The target is daunorubicin C-13 ketoreductase, and the binder is a nanobody of 115 residues. The binding effects described here are all computed predictions, as are the structures; none has been measured in a laboratory.

Target sequence: MRVFITGSADGLGRATAATLLGDGHDVIVHARSTERLAAVRDLLDRGATGVTGDLADPGAVRSVADQVNQGGPVDAVIHNAGVLDSPDVMSVNVVAPYLLTALIGQPRRLVYLSSGMHRGGRADVSRVRGGGSYSDSKLLVTTLALAVARRWPGTTSNAVDPGWVPTRMGGPGAPDDLRLGHLTQEWLATGDDRRAATTGGYWFHQRQQEPHPAAKDKEFQDDLLTELADLTGTRLD

Starting nanobody: QVQLVESGGGLVQAGGSLRLSCAASGFSIEYAFVAWYRQAPGKEREWVAAILSEGNLTKYADSVKGRFTISRDNAKNTVYLQMNSLKPEDTAVYYCYVLGDRKYWGQGTQVTVSA

Backbone model:
Amino acid sequence: MRVFITGSADGLGRATAATLLGDGHDVIVHARSTERLAAVRDLLDRGATGVTGDLADPGAVRSVADQVNQGGPVDAVIHNAGVLDSPDVMSVNVVAPYLLTALIGQPRRLVYLSSGMHRGGRADVSRVRGGGSYSDSKLLVTTLALAVARRWPGTTSNAVDPGWVPTRMGGPGAPDDLRLGHLTQEWLATGDDRRAATTGGYWFHQRQQEPHPAAKDKEFQDDLLTELADLTGTRLD
Amino acid sequence: QVQLVESGGGLVQAGGSLRLSCAASGFSIEYAFVAWYRQAPGKEREWVAAILSEGNLTKYADSVKGRFTISRDNAKNTVYLQMNSLKPEDTAVYYCYVLGDRKYWGQGTQVTVSA
Repeated sequence: MRVFITGSADGLGRATAATLLGDGHDVIVHARSTERLAAVRDLLDRGATGVTGDLADPGAVRSVADQVNQGGPVDAVIHNAGVLDSPDVMSVNVVAPYLLTALIGQPRRLVYLSSGMHRGGRADVSRVRGGGSYSDSKLLVTTLALAVARRWPGTTSNAVDPGWVPTRMGGPGAPDDLRLGHLTQEWLATGDDRRAATTGGYWFHQRQQEPHPAAKDKEFQDDLLTELADLTGTRLD
Repeated sequence: QVQLVESGGGLVQAGGSLRLSCAASGFSIEYAFVAWYRQAPGKEREWVAAILSEGNLTKYADSVKGRFTISRDNAKNTVYLQMNSLKPEDTAVYYCYVLGDRKYWGQGTQVTVSA
């Protein structure tokens, strides 16, 4: 399969890209700049394709979509990129996934990184314009995933909580915890298991969970898509 | 702004118990990642226990499994560490950590376990 992964220069995204490349898939890695792409030189040497663009900048996001489309159709997109404590939290975590979804040729499978913290988010679509928290952004991207599942019946669209990834903390650091952190994304994107063909789900370590109720609300989903279309000038067809 | 206030440290004899508290303000801990770390004299800070943001999944360092219990009380917006069967090796400054919309550290509370 041909798989595009955002934010794949380090962390979970890099681990996901390395695993899929080792499984024999065609992998497109993404970094915010050409300089940052050097961090995955080893993956590029193994045949991965690199694209660059800062997801905080809508013009750069459109360029990323163009770069991906120039390489032909993709079978799956994993929207892995995200930021925590940044003024760009909405731009990177919500608006960029929306724009990339709208502008990249429709894949068969979409995966959006959420978080268990999405449950603490506020059900308020205006937060995409600014002033939203990380938790708000993860509620909104979870809502986006479920909205796309409803709008595109020929495409599977799912949200994933990767769980705890201890590398930042110097904590339990167990390789199993990191592996569990990227396993579900790979399985949803490329797995031939019947459960991996599910759409409109919210997942934690290959188990479907109930998301925040607002993410499942059709009216809230439609309000979000309208707000993002108005904000970006780009509709989701 | 999140403010973390730790309490419950002190001097205790080996085999004794202590309960540490970490009261958070300015941020809800209900769906946050919360953890306890400790730093013994002349050593690097090490992870002790955590509650993941998804549900009540808890994790412990091998050195404290079966003796320590992490918990949270969402109504009080407070994280606890119940420390039982304390050993001199548990002597350290204990730090509360919350990963919410930002990374927050408490100022630490001293635990001293005498032989």

In the starting model, all three CDR loops touch the target. In CDR1, Tyr31 lies against the target's Arg119 and Gly120, while Phe33 meets the target's Trp164. That tryptophan also receives Leu52 from CDR2 and Leu99 from CDR3. Around this aromatic center sit polar contacts: the binder's Glu54 pairs with Arg119 but lies near the like-charged Asp161, Lys59 pairs with Asp177, Asp101 hydrogen-bonds to the backbone of Ser135, and Arg102 pairs with Asp85. From the framework, Tyr37 reaches Met169.

## Mutant 1: Ser53, Leu57 and Asp101

What happens when CDR2 takes S53N and L57Y while CDR3 takes D101N?

Prediction: binding is reduced, so the template stays as it is. Asp101 starts with a hydrogen bond to the backbone of the target's Ser135, while Ser53 and Leu57 make only slight contacts. The mutant has no reliable modelled pose, so its new contacts can't be read. Losing the negative charge of Asp101 may matter, but the three changes are not separated.

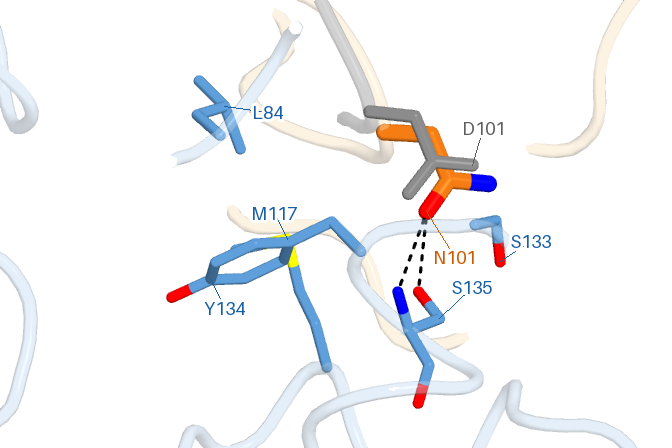
D101N, with the old side chain in gray, the new one in orange and the target's Ser133, Tyr134 and Ser135 in blue. Each close-up shows one of several predicted models, with close polar atoms joined by dashes; the description keeps to bonds found in a majority of the models.

## Mutant 2: Tyr31

Can CDR1 carry an acid at position 31, through Y31E alone?

Prediction: binding is greatly reduced, and the template keeps Tyr31. The tyrosine rests on the target's Arg119 and Gly120. Glutamate could in principle attract Arg119, yet the model finds no dependable pose. A likely reason is that charge doesn't replace the broad aromatic surface lost here.

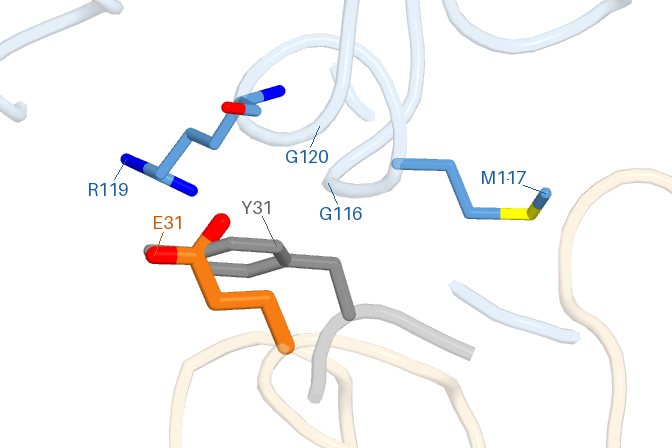
Y31E beside the target's Arg119 and Gly120.

## Mutant 3: Tyr31, Leu52 and Leu57

What if Y31L in CDR1 is joined by L52D and L57I in CDR2?

Prediction: reduced binding, with nothing carried forward. Tyr31 covers Arg119 and Gly120, Leu52 sits on the target's Trp164, and Leu57 just reaches Phe204. No firm pose emerges for the mutant. Placing a charged aspartate where a greasy leucine meets tryptophan is a plausible cost, though the other two changes may share the blame.

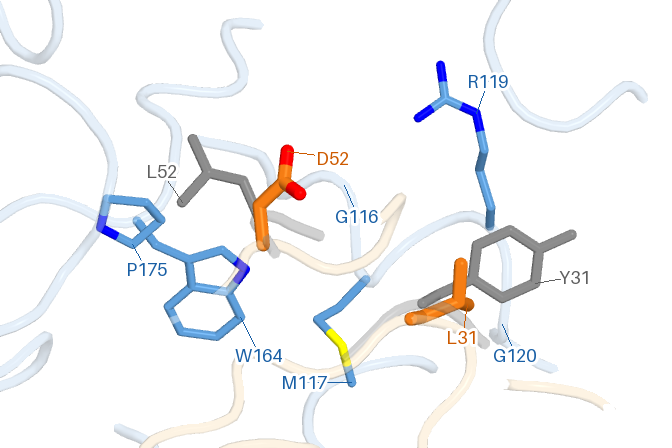
Y31L and L52D near the target's Arg119, Gly120, Trp164 and Pro175.

## Mutant 4: Phe33 and Val34

Does CDR1 gain or lose by becoming smaller and more polar, with F33N and V34A?

Prediction: binding is greatly improved, and both changes enter the template. Asn33 still touches the target's Trp164, and Ala34 now grazes it. The binder's Ala35 and Ala50 also reach that tryptophan, while Lys59 pairs with the target's Asp176. The smaller side chains may let the surfaces come closer, but the mutant doesn't show which change matters more.

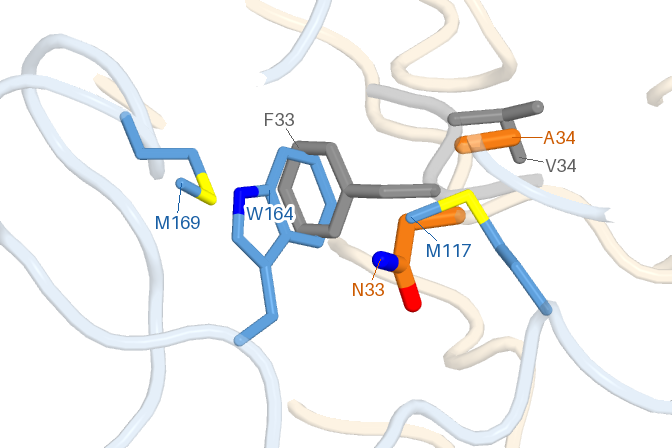
F33N and V34A beside the target's Trp164 and Met169.

## Mutant 5: Leu99 and Asp101

Can CDR3 accept two longer side chains, L99M and D101E?

Prediction: binding is reduced, and the template is kept. Yet the listed contacts mostly survive or grow. Met99 still meets Trp164 and Gly170 and adds the target's Leu84 and Met169; Glu101 keeps its hydrogen bonds around Ser135. Ser53 does lose Gly116, but overall the contacts don't explain the result.

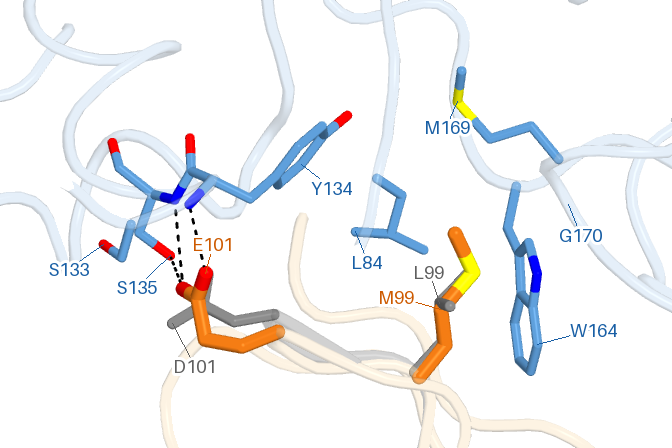
L99M and D101E among the target's Leu84, Ser135, Trp164 and Met169.

## Mutant 6: Asn33 and Asp101

How does the interface respond when two polar positions turn greasy, through N33V and D101I?

Prediction: greatly reduced binding, so neither change is kept. In the template, Asn33 touches Trp164, and Asp101 hydrogen-bonds to both the side chain and backbone of the target's Ser135. The mutant has no dependable pose. Isoleucine's side chain can't form those hydrogen bonds, a probable part of the loss, but N33V may contribute too.

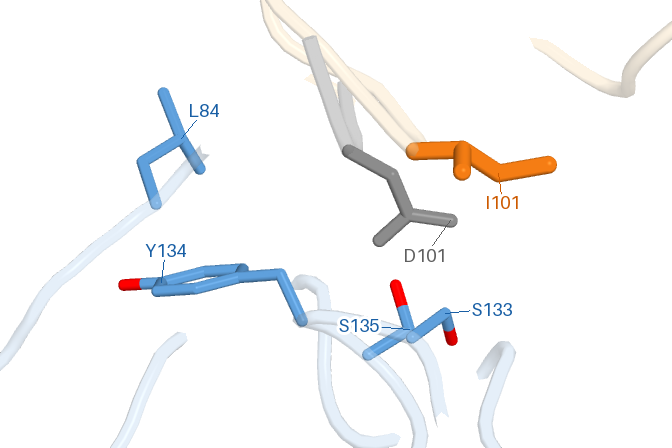
D101I facing the target's Ser133, Tyr134 and Ser135.

## Mutant 7: Leu52 and Tyr97

What follows from L52P in CDR2 together with Y97N in CDR3?

Prediction: binding is reduced, and the template remains unchanged. Pro52 still touches Trp164, whereas Asn97 loses the contact Tyr97 makes with it. Ala35 also leaves that tryptophan, and Trp47 shifts from the target's Pro175 to Gly173. Less aromatic cover over Trp164 is a reasonable explanation, though the pair is tested only together.

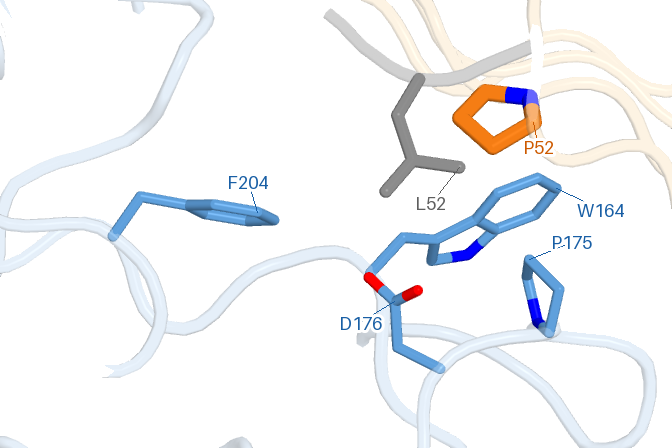
L52P near the target's Trp164, Pro175 and Asp176.

## Mutant 8: Gly55

Can a side chain do useful work at position 55 of CDR2, where G55E is the only change?

Prediction: binding is improved, and Glu55 joins the template. Glycine has no steady contact here. Glutamate forms a salt bridge with the target's Arg207, hydrogen-bonds to Gln209 and lies against Phe204. Opposite charges meeting at a previously unused spot probably account for the gain.

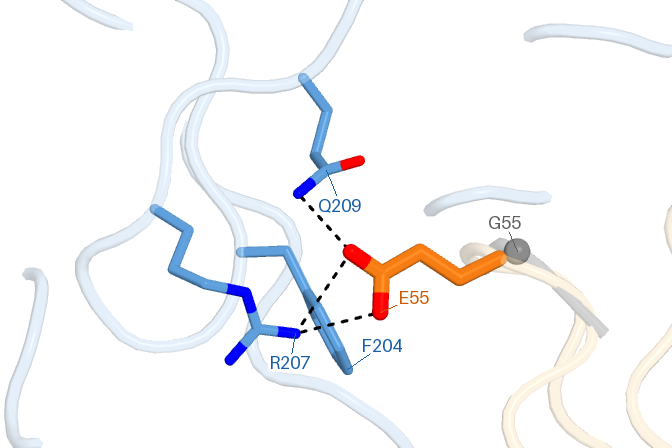
G55E reaching the target's Phe204, Arg207 and Gln209.

## Mutant 9: Tyr31 and Leu99

What if an aromatic ring leaves CDR1 and another enters CDR3, through Y31T and L99Y?

Prediction: binding is greatly reduced, and the template stands. Tyr31 loses its place on Arg119 and Gly120, while Leu99 gives up a snug contact with Trp164 and Gly170. With no trustworthy pose, the new contacts remain unknown. Threonine offers much less surface than tyrosine, and the bulkier Tyr99 may not fit; the mutant can't separate these effects.

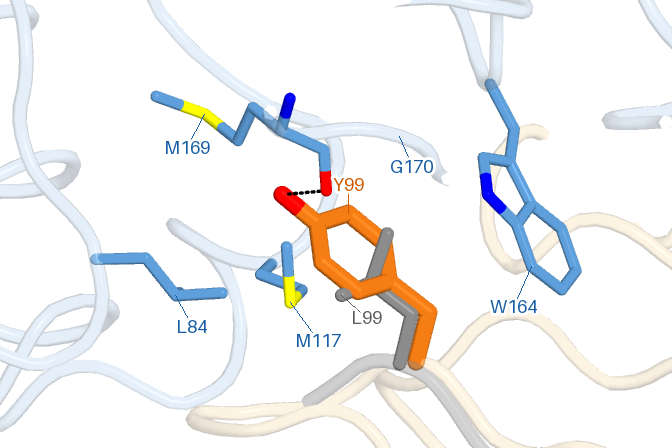
L99Y around the target's Trp164, Met169 and Gly170.

## Mutant 10: Arg102

Does CDR3 need a full positive charge at position 102, or will R102S do?

Prediction: binding is essentially unchanged, and the template retains Arg102. The arginine has a salt bridge with the target's Asp85. Serine replaces it with a hydrogen bond to the same residue, although Lys103 loses its hydrogen bond to the backbone of Met169. Polar contact with Asp85 seems to suffice in the model.

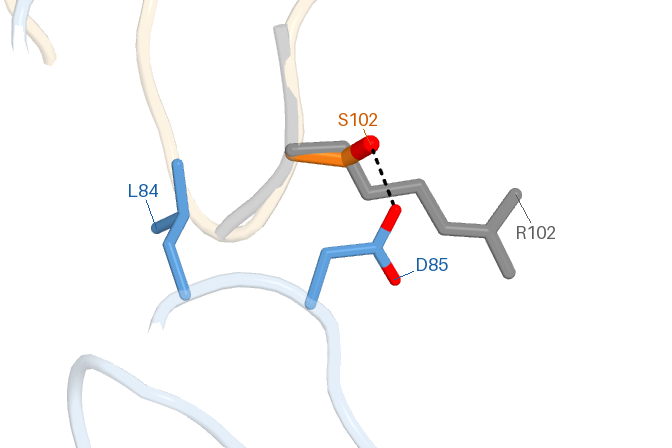
R102S beside the target's Asp85 and Leu84.

## Mutant 11: Ala34, Glu54 and Leu57

How does the binder fare when charge is rearranged by A34R, E54S and L57R?

Prediction: binding is improved, and all three changes are carried forward. Glu54 gives up its salt bridge with Arg119, but also its awkward closeness to the target's Asp161; Ser54 hydrogen-bonds to that aspartate instead. Arg57 pairs with Asp176 and still covers Phe204. Arg34 has no steady contact. Better charge matching in CDR2 may explain the gain, without assigning it to one change.

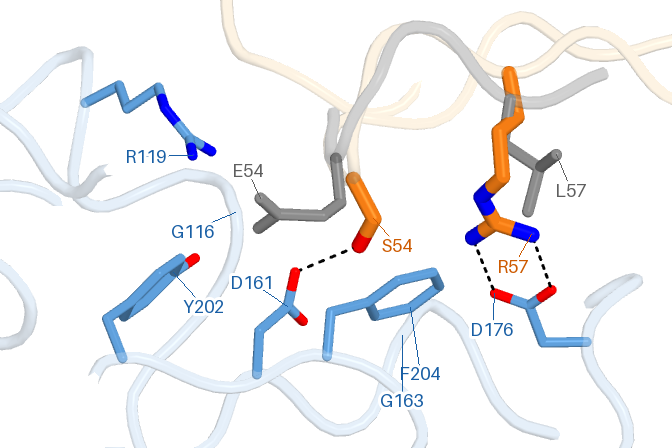
E54S and L57R near the target's Arg119, Asp161, Asp176 and Phe204.

## Mutant 12: Asn33

Would a greasy side chain suit the tryptophan better, with N33L alone?

Prediction: greatly reduced binding; Asn33 stays in the template. It touches Trp164, but leucine in its place leaves no reliable pose. Although leucine might seem a natural partner for tryptophan, this spot appears to favor asparagine's polarity or shape.

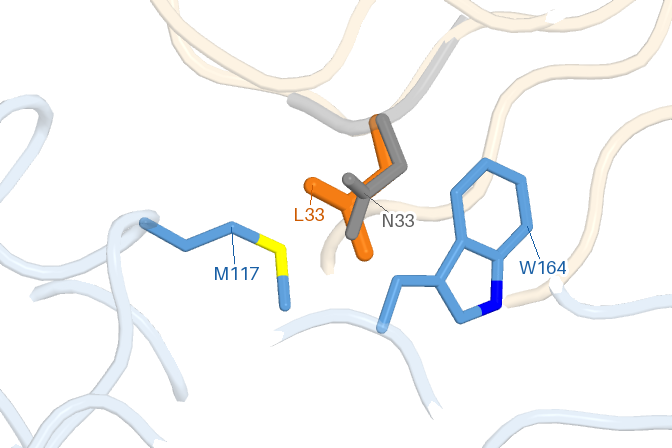
N33L facing the target's Trp164 and Met117.

## Mutant 13: Ala50 and Ser53

Is there room in CDR2 for the larger side chains of A50F and S53M?

Prediction: binding is greatly reduced, and the template keeps both small residues. Ala50 lightly touches Trp164 and Pro175, while Ser53 sits against the target's Gly116 and Met117. No dependable pose is found for the mutant. Crowding is the likely problem, at one position or both.

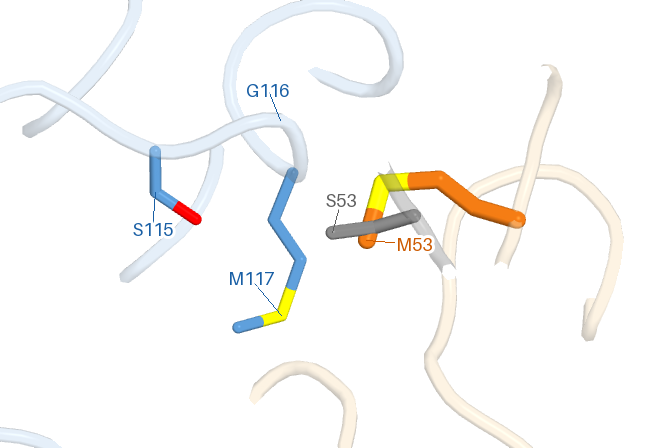
S53M at the target's Ser115, Gly116 and Met117.

## Mutant 14: Ser53

What if position 53 loses its side chain altogether, through S53G?

Prediction: binding is reduced, so Ser53 remains in the template. Gly53 only grazes Gly116 and no longer holds Met117. Even serine's small side chain seems to provide useful contact here.

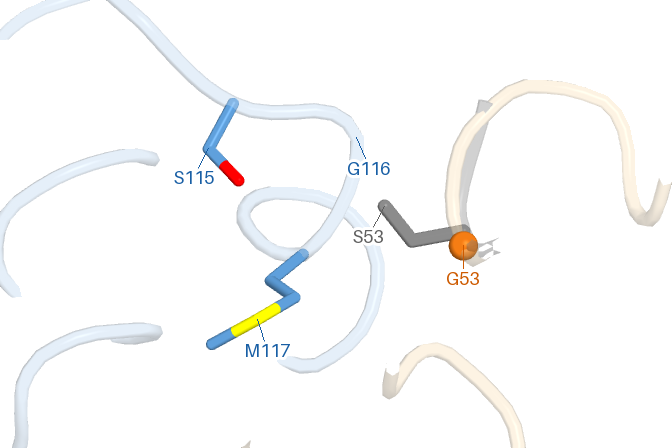
S53G beside the target's Gly116 and Met117.

## Mutant 15: Leu52, Ser54 and Leu99

Can more greasy bulk help, with L52F and S54F in CDR2 and L99I in CDR3?

Prediction: binding is greatly reduced, and the template is unaltered. Phe52 and Ile99 both keep Trp164. Phe54, however, loses the hydrogen bond to Asp161 and moves onto Arg119, while Glu55 loses Arg207 and Phe204. Phenylalanine's inability to replace that hydrogen bond may contribute, but three changes are involved.

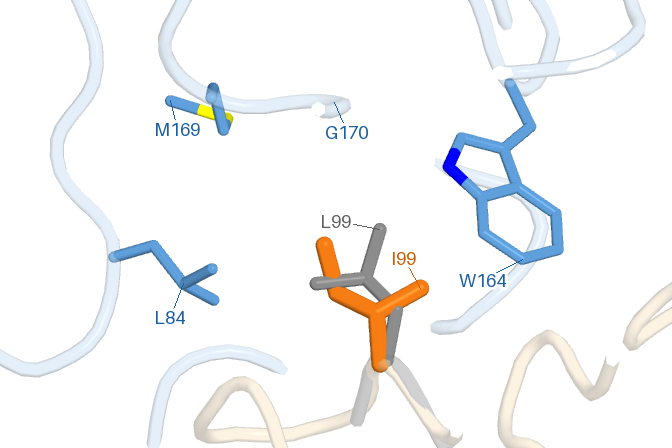
L99I near the target's Leu84 and Trp164.

## Mutant 16: Ser53, Ser54 and Glu55

Can the acid in CDR2 move one place along, through S53G, S54E and E55G?

Prediction: greatly reduced binding; the template is kept. Glu54 gains a salt bridge with Arg119, but Gly55 forfeits the contacts with Phe204, Arg207 and Gln209, and Gly53 loses Gly116 and Met117. One new charge pair probably doesn't repay the combined losses.

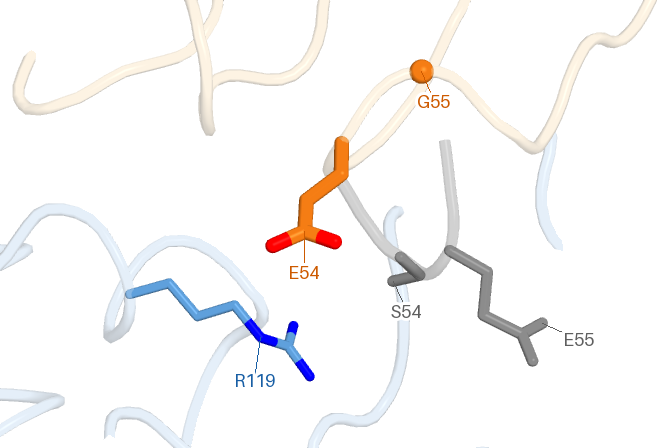
S54E and E55G near the target's Arg119, with the old binder laid onto the new pose.

## Mutant 17: Ser54 and Arg57

What becomes of CDR2 with S54Q and R57I?

Prediction: binding is greatly reduced, and the template goes no further. Gln54 preserves the contacts with Asp161 and Phe204. Ile57 still touches Phe204 but loses the salt bridge with Asp176, and Glu55 loses its contacts with Phe204, Arg207 and Gln209. Isoleucine's lack of charge is a likely factor, though S54Q may disturb the loop too.

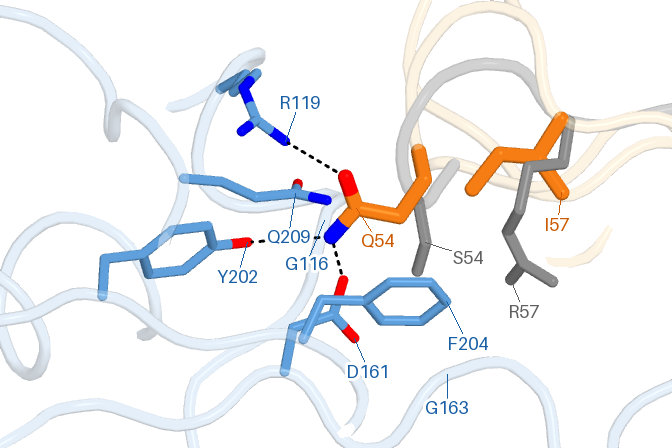
S54Q and R57I near the target's Asp161, Phe204 and Gln209.

## The best design

The template from mutant 11 is the overall best, with predicted binding greatly improved over the start. It carries F33N, V34R, E54S, G55E and L57R.

Final nanobody: QVQLVESGGGLVQAGGSLRLSCAASGFSIEYANRAWYRQAPGKEREWVAAILSSENRTKYADSVKGRFTISRDNAKNTVYLQMNSLKPEDTAVYYCYVLGDRKYWGQGTQVTVSA

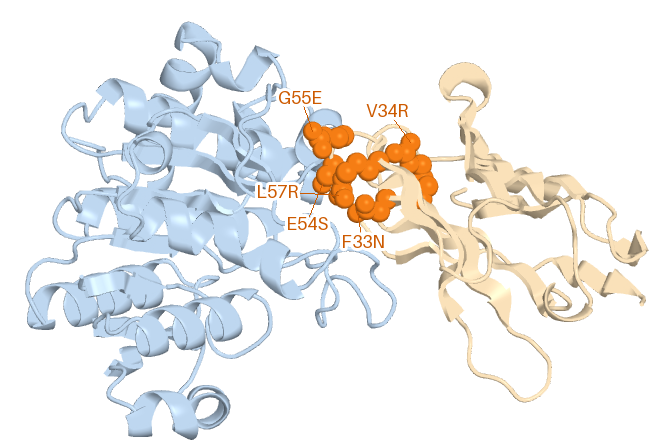
The whole final complex, with the target in pale blue, the binder in pale orange and the side chains that differ from the start as orange spheres.

## What this target wants from a binder

The predictions favor a compact, mostly greasy center over the target's Trp164, ringed by well-matched polar contacts. Leu52, Tyr97 and Leu99 serve that center; every replacement tried at these positions accompanies a loss, but always alongside other changes. Asn33 is the exception to the greasy pattern: leucine alone is strongly disfavored there, and valine fares badly in company.

At the edge, Tyr31 supplies an aromatic surface for Arg119 and Gly120, and glutamate alone is a poor substitute. Ser53 should stay small but not vanish: glycine alone weakens predicted binding, and the mutants with asparagine or methionine also do worse.

Charge deserves careful placement. Glu55 has the clearest support, meeting Arg207 and Gln209. Arg57 suits Asp176, and Ser54 suits Asp161, though their benefits are not isolated. Asp101 appears well matched to Ser135, again with evidence only from combined changes. Near Asp85, arginine and serine perform about equally. The role of Arg34 remains unclear.

The predictions advise against adding bulk beside Gly116 and Met117, putting greasy residues in place of Asn33, or giving up the Glu55 contacts for a single salt bridge with Arg119. They also warn that keeping contacts isn't always enough, as the longer side chains at positions 99 and 101 show.